Client: The target is the peptide maturation system acyl carrier-related protein from Clostridium tagluense.

Target sequence: MNLKRKSENMINTENILVEIFLKRANINFKDNFQLKKENLLGSKINIPVRELVLALFDVQEKFSISISSEILLSGKFNTFNNINNIVSVAINDKESC

Starting minibinder: SIEDFFKEIMDIMERVIEEASKTTSNEEVFSAFIKVNAKVEELFKKYGIPKEKQKKLWKPIKKLLIEFAEIKGGNGFKDLFKEFEEVFKEIFN

In silico complex, binder last:
Amino acid sequence: MNLKRKSENMINTENILVEIFLKRANINFKDNFQLKKENLLGSKINIPVRELVLALFDVQEKFSISISSEILLSGKFNTFNNINNIVSVAINDKESC
Amino acid sequence: SIEDFFKEIMDIMERVIEEASKTTSNEEVFSAFIKVNAKVEELFKKYGIPKEKQKKLWKPIKKLLIEFAEIKGGNGFKDLFKEFEEVFKEIFN
């Protein structure tokens, strides 16, 4: 896959995720980029579990993807960065065989 | 059978609600939600639920999961379980 195309998909994915978490957590990750690596349920962010559940549903709906149970059970739906990577991989997998 | 599918959904919801009532950890509550979500997908496959009916069933199931993620049991779930049952009957009856 072309590195330029991956970069464009990551940027578009990131902007959509910023909007989702602005809605669900009232956090603008563009302005608070140091929080992208922090656990969303951890003490620094401490998003309500209900809002994280809603964010998961928003992500799947907005990107028209289904995040696998294996990925979710591994605990990777836990930081902005990890979620961005999950979505980017899922979108790329839909485009390739 | 469809009745068995309904029973398994109800059983997993009740069991996970009981497990969540024993923890104070938000991470464990979210993990329990993930387990329910995975089990629902497994049950859809096990009972061969068509995708159109899965979409209709997800609406009341999402309501249950959202309330589970915030409320660790209580009387509110009784109304949501009844709502799920009514949608289920509408889809399959």

Consultant: Every structure and every effect on binding discussed here is predicted by computer rather than measured.

Client: The first round is K62R on the binder. Is that variant a stronger binder?

Consultant: No, it is predicted to bind about as well. K62, in helix 3, lies against the target's F57, and arginine does the same. Both have a long, flexible stem that can rest on an aromatic ring. The starting design remains the running best.

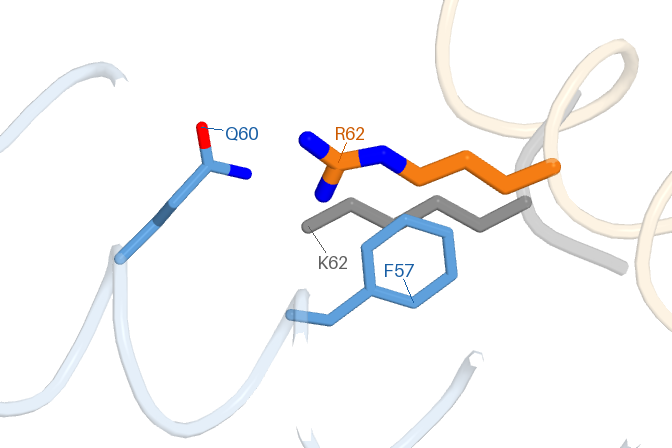
K62R near the target's F57 and Q60, with the old side chain gray, the new one orange and target residues blue. Each close-up shows one of several predicted models, with close polar atoms joined by dashes; the text follows the consensus of the predictions, so the two can differ.

Client: Summarise the binding consequence of E41D.

Consultant: Unaltered binding, as modelled. The binder's E41, in helix 2, hydrogen-bonds to the target's S69. Aspartate is one carbon shorter but still reaches that hydroxyl. We keep E41.

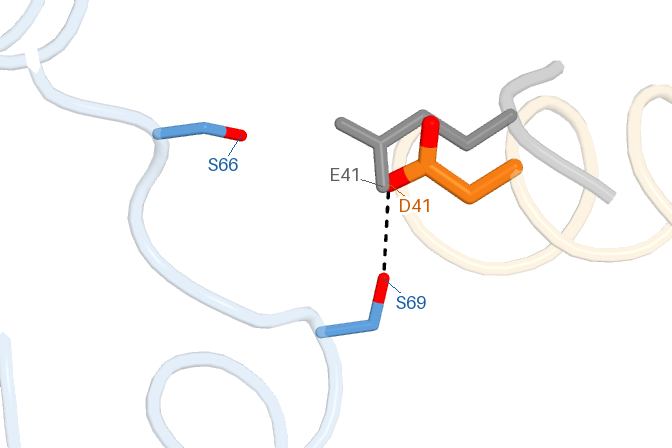
E41D beside the target's S66 and S69.

Client: What is the expected effect of V29K/K35Q/I71D?

Consultant: It is expected to enhance binding. In helix 2, the binder's V29 only grazes the target's V49, whereas the longer lysine packs against it. Position 35 just brushes the target's L73 before and after, and loop position 71 makes no lasting contact either way. The lysine's reach may help, but the three mutations cannot be separated. All are carried into the new running best.

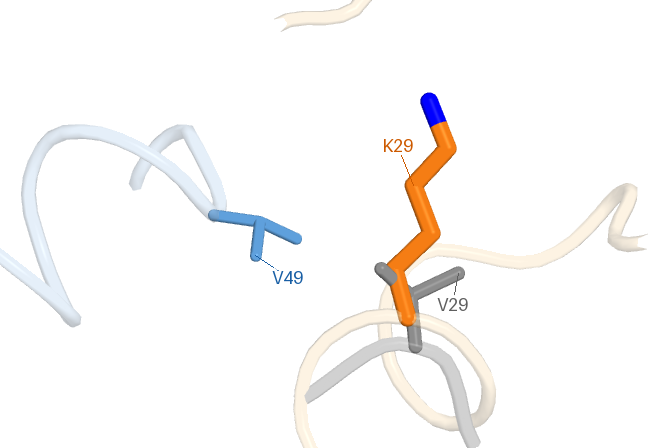
V29K next to the target's V49.

Client: How does binding shift, if at all, with I34F?

Consultant: It shifts sharply downward in the prediction. The binder's I34, in helix 2, sits against the target's L72 and L73. With phenylalanine, no reliable bound arrangement emerges. The rigid ring is probably too bulky for that spot, so I34 stays.

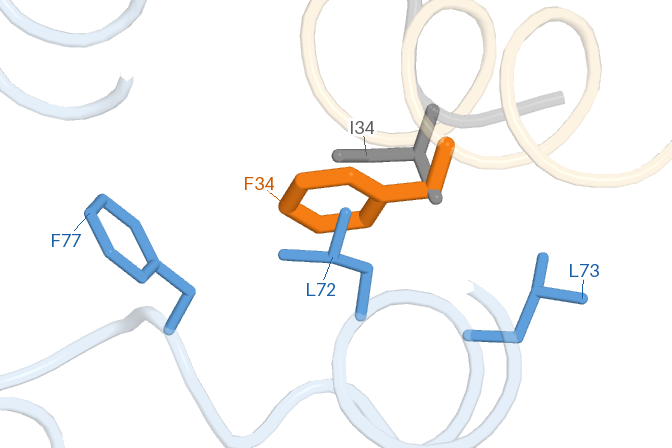
I34F with the target's L72, L73 and F77.

Client: Does F30A/A38L/E41G make a stronger binder?

Consultant: No, a far weaker one is predicted, with no trustworthy model of the complex. The binder's F30 nestles among the target's L41, V49, L52, V53 and F77, and alanine would leave that hydrophobic pocket largely empty. That is the likeliest cause, though A38L also adds bulk by the target's L73 and E41G removes the group that bonds to its S69. None is kept.

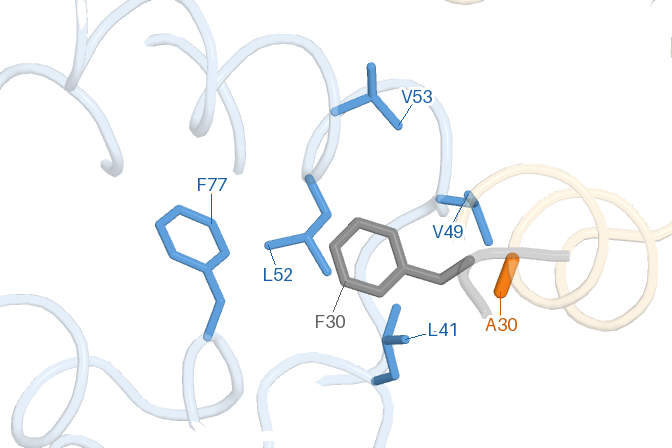
F30A amid the target's L41, V49, L52, V53 and F77.

Client: Sum up what I34S/N37T/E41L does to binding.

Consultant: Predicted binding is essentially unaltered. Serine at 34 keeps the target's L72 but loses L73, while threonine at 37 packs on L72, which asparagine only skimmed. Leucine at 41 gives up the hydrogen bond and merely brushes the target's I67 and S69, and the binder's A38 settles against S69. Gains may offset losses, and the hydrogen bond appears dispensable in this combination. The running best stands.

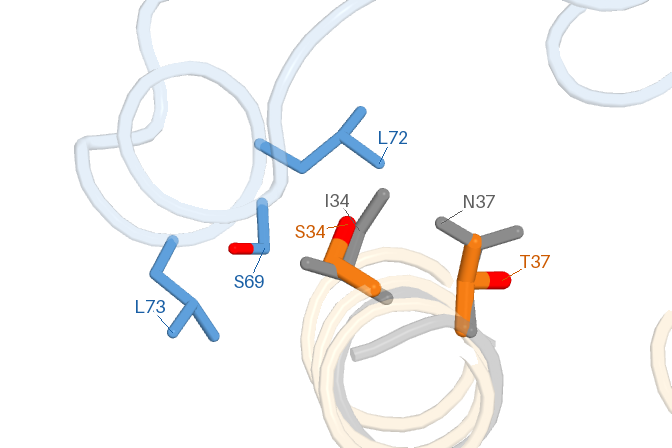
I34S and N37T by the target's S69, L72 and L73.

Client: In short, what should I expect from K29R/F30R/E41K?

Consultant: Expect greatly diminished binding; the variant finds no convincing placement on the target. F30R would push a charge into the hydrophobic pocket, which is probably costly. The binder also changes its contact with the target's V49 at position 29 and reverses the charge facing S69, so the blame cannot be pinned on one mutation. We leave all three behind.

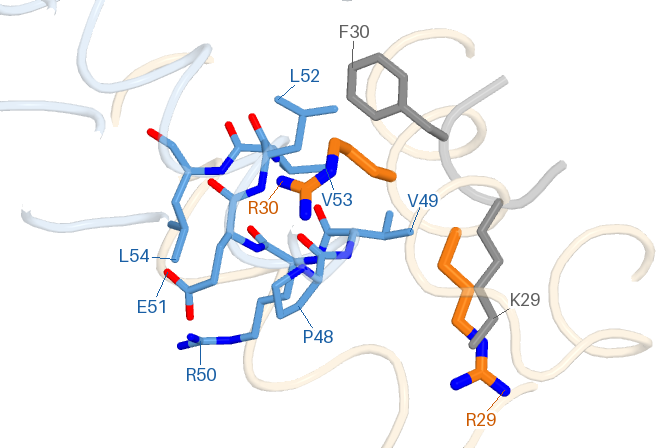
F30R and K29R, overlaid on the earlier design's pose, with the target's stretch from P48 to L54.

Client: Which way, if any, does binding move with F33L/Q35M/A69Q?

Consultant: Steeply downward, by prediction, and again the bound arrangement is uncertain. In the running best, F33 in helix 2 spans the target's V53, L56 and F57, and A69 in helix 3 fits against its V49, R50 and V53. Leucine may cover too little, and glutamine may crowd a close fit. Q35M alters only a glancing contact with the target's L73. The set is dropped.

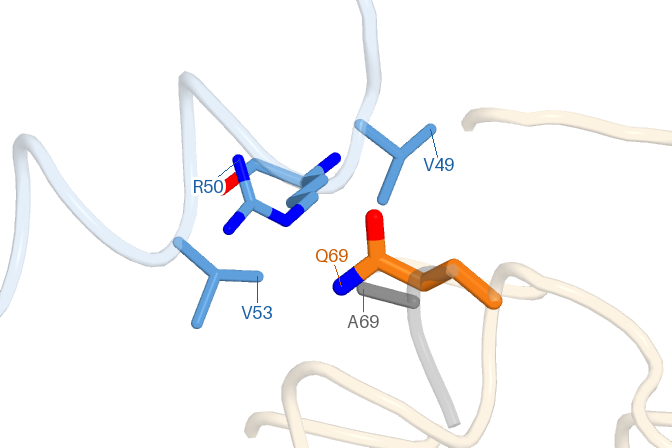
A69Q facing the target's V49, R50 and V53.

Client: Is the N26L variant a stronger binder?

Consultant: No, it is computed to be much weaker. The binder's N26, in helix 2, rests on the target's V49. Leucine keeps that contact and adds the target's L41, so the contacts don't explain the loss. Asparagine often stabilises the start of a helix, and perhaps it does so here. N26 stays.

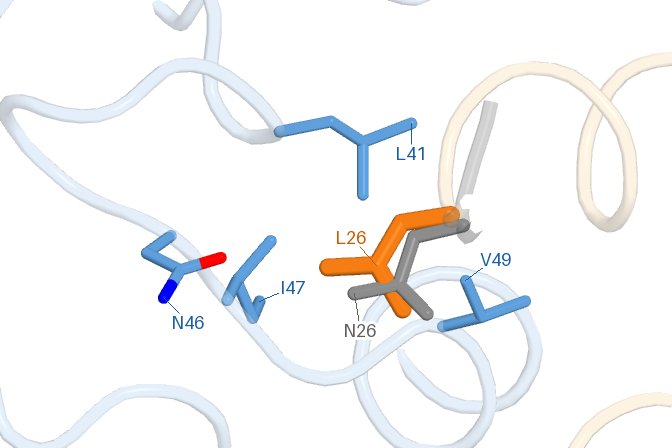
N26L near the target's L41, N46, I47 and V49.

Client: Summarise the consequence of K62F for binding.

Consultant: Greatly reduced binding, as modelled. Phenylalanine keeps lysine's contact with the target's F57 and also reaches V53. But the binder's F33 loses F57, and its I66 loses both L54 and F57. The stiff ring seems to disrupt its neighbours' packing where flexible lysine or arginine does not. We retain K62.

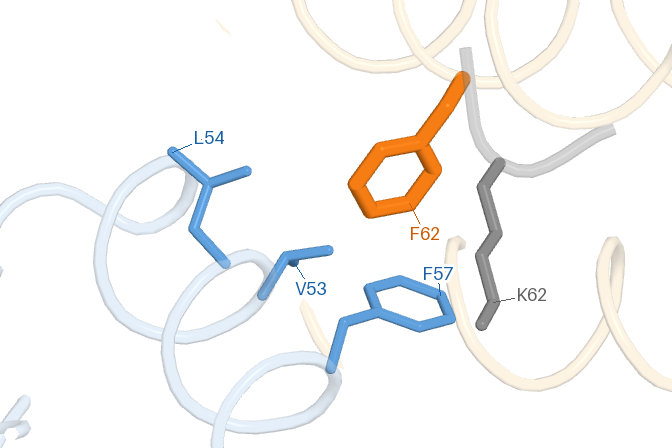
K62F with the target's V53, L54 and F57.

Client: What effect is expected from F33L/Q35W/I66A?

Consultant: It is expected to diminish binding. Leucine at 33 holds the target's V53 but loses L56 and F57. Alanine at 66, in helix 3, holds R50 but loses L54 and F57. Tryptophan at 35 now packs on the target's L73, and the binder's A38 and L65 pick up S69 and F57 respectively, while E41 loses its hydrogen bond. The gains apparently cannot make up for the thinner hydrophobic cover, and the running best is unchanged.

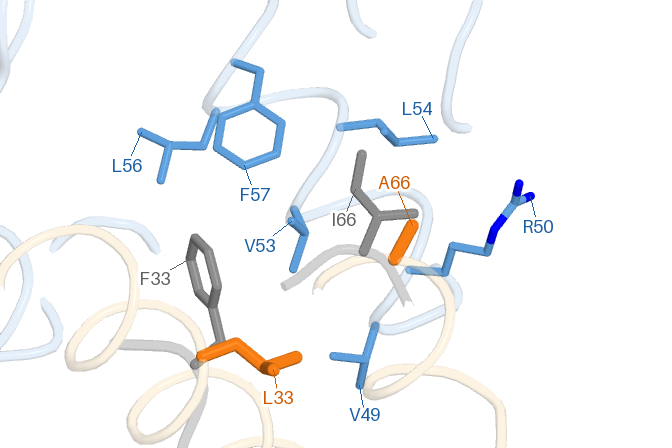
F33L and I66A against the target's V49, R50, V53, L54, L56 and F57.

Client: Does binding shift with E70G?

Consultant: It shifts strongly upward in the prediction. The binder's E70, in the loop after helix 3, forms a salt bridge with the target's R50, while glycine hardly touches that residue. Losing a salt bridge does not explain a gain. Possibly glycine lets the backbone turn more comfortably, and an exposed charge pair is often worth little in water. E70G joins V29K/K35Q/I71D in the running best.

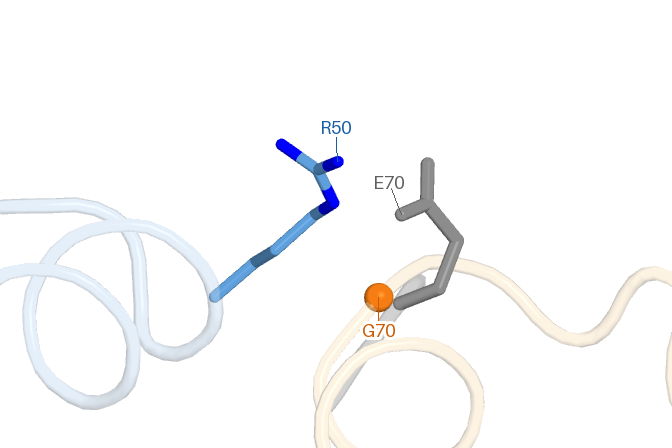
E70G beside the target's R50.

Client: Is F33Y/K62R/A69L a stronger binder than that?

Consultant: No, it is predicted to be far weaker. Tyrosine at 33 keeps the target's V53 and F57 but loses L56. R62 and L69 touch the same target residues as their predecessors, while the binder's K29 comes away from V49. K62R was neutral alone, so suspicion falls on the added hydroxyl at 33 or the added bulk at 69. Nothing is carried forward.

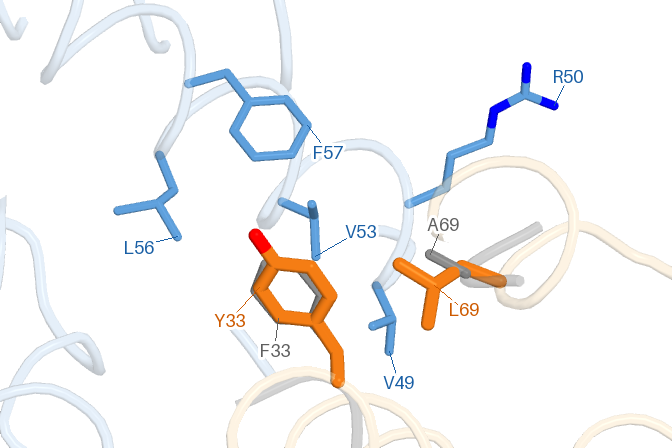
A69L and F33Y with the target's V49, R50, V53, L56 and F57.

Client: Give me the binding consequence of T23L.

Consultant: Reduced binding, by the computation. Position 23 lies in a binder loop, and neither residue makes a lasting contact with the target, so the interface offers no explanation. Threonine may help shape the loop leading into helix 2. It stays.

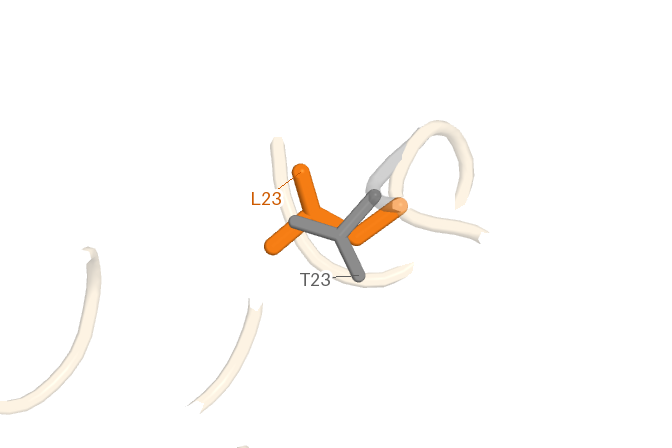
T23L, with no target residue near enough to draw.

Client: Briefly, what is the expected effect of A20I/K62R/A69L?

Consultant: It is expected to diminish binding. Position 20, in helix 1, makes no steady target contact with either side chain. R62 still lies on the target's F57 and L69 on its V49, R50 and V53, and the binder's I66 even gains V53. The contacts don't account for the drop; extra bulk at 69 or 20 might. The running best holds.

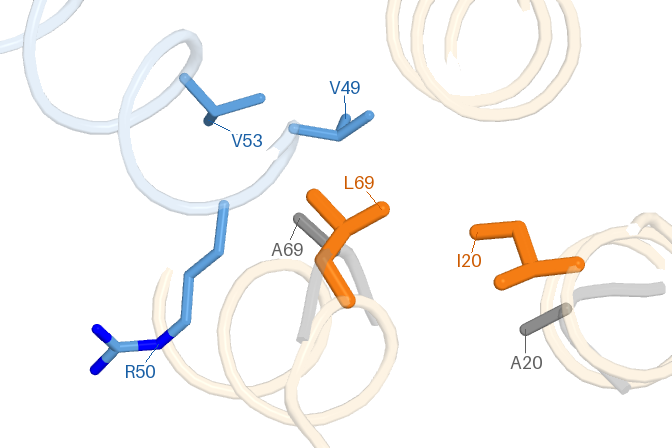
A69L and A20I, with the target's V49, R50 and V53.

Client: How does binding shift, if at all, with I66V?

Consultant: It doesn't shift appreciably in the prediction. Valine is a carbon smaller than isoleucine, yet it still meets the target's R50, L54 and F57. A branched hydrophobic side chain seems sufficient, whereas alanine, in its earlier combination, reached only R50. With no gain, I66 remains.

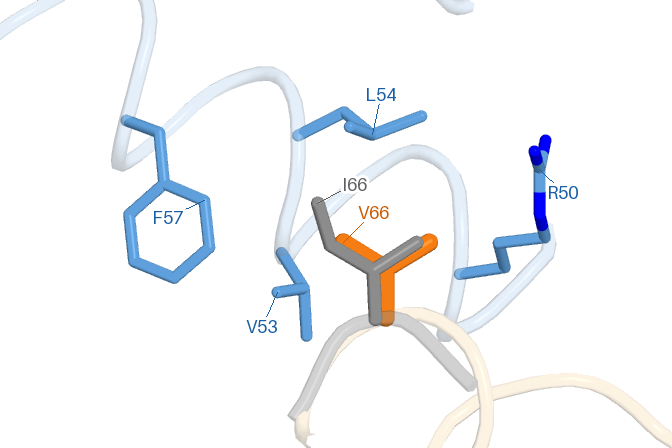
I66V among the target's R50, V53, L54 and F57.

Client: Does F33Y/A69Q/G70Y bind more strongly?

Consultant: No, far more weakly, as modelled. Tyrosine at 33 now touches the target's V49 and V53, leaving L56 and F57. Glutamine at 69 loses V49 and V53 and only grazes R50. Tyrosine at 70 does pack on R50, but it replaces the favorable glycine. Any of the three could contribute, and none is kept.

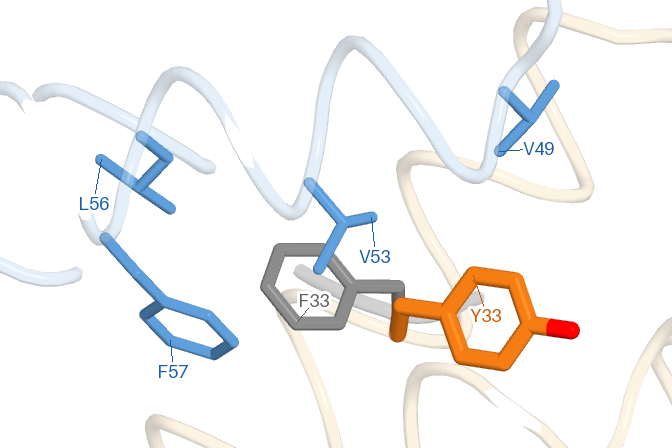
F33Y near the target's V49, V53, L56 and F57.

Client: Summarise what I34V/E41D/A69L means for binding.

Consultant: Reduced binding is predicted. V34 keeps the target's L72 and L73, L69 keeps its V49, R50 and V53, and D41 loses the hydrogen bond, just skimming S69. The binder's A38 gains L73 and its I66 gains V53. Every variant containing A69L fares worse, which suggests crowding, though that mutation never appears alone. The running best is unchanged.

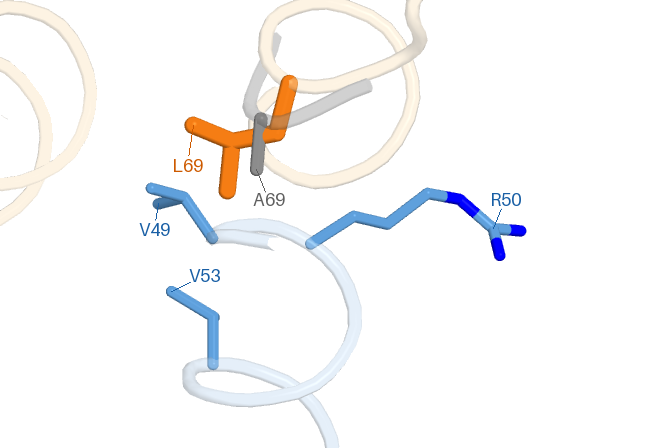
A69L against the target's V49, R50 and V53.

Client: Which design is best overall?

Consultant: The one carrying V29K/K35Q/E70G/I71D. It is predicted to bind far better than the start, and its interface is modelled with confidence.

Final sequence: SIEDFFKEIMDIMERVIEEASKTTSNEEKFSAFIQVNAKVEELFKKYGIPKEKQKKLWKPIKKLLIEFAGDKGGNGFKDLFKEFEEVFKEIFN

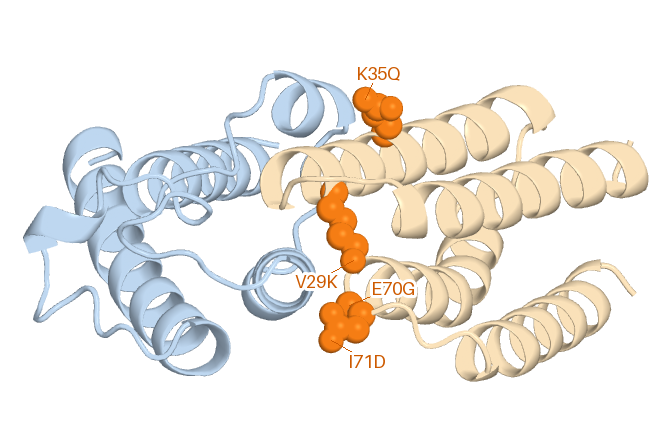
The whole final complex, with the target pale blue, the binder pale orange and the side chains that differ from the start as orange spheres.

Client: What does this target want from a binder?

Consultant: The predictions favor closely fitted hydrophobic packing from helices 2 and 3. The binder's F30 fills the pocket formed by the target's L41, V49, L52, V53 and F77, and F33 covers its V53, L56 and F57. Phenylalanine looks best at both, although their replacements all come alongside other mutations. Isoleucine suits binder position 34, against the target's L72 and L73, and isoleucine or valine suits 66, against its R50, L54 and F57. Position 69 appears to need something as small as alanine.

Around that core, they favor asparagine at binder position 26, threonine at 23, flexible lysine or arginine at 62, and glycine at 70 even at the cost of a salt bridge. K29, Q35 and D71 help as a group, while position 41 is fairly forgiving. They argue against phenylalanine at 34 or 62, against shrinking or charging 30, and against enlarging 69. On this target, an extra contact is no guarantee of better predicted binding.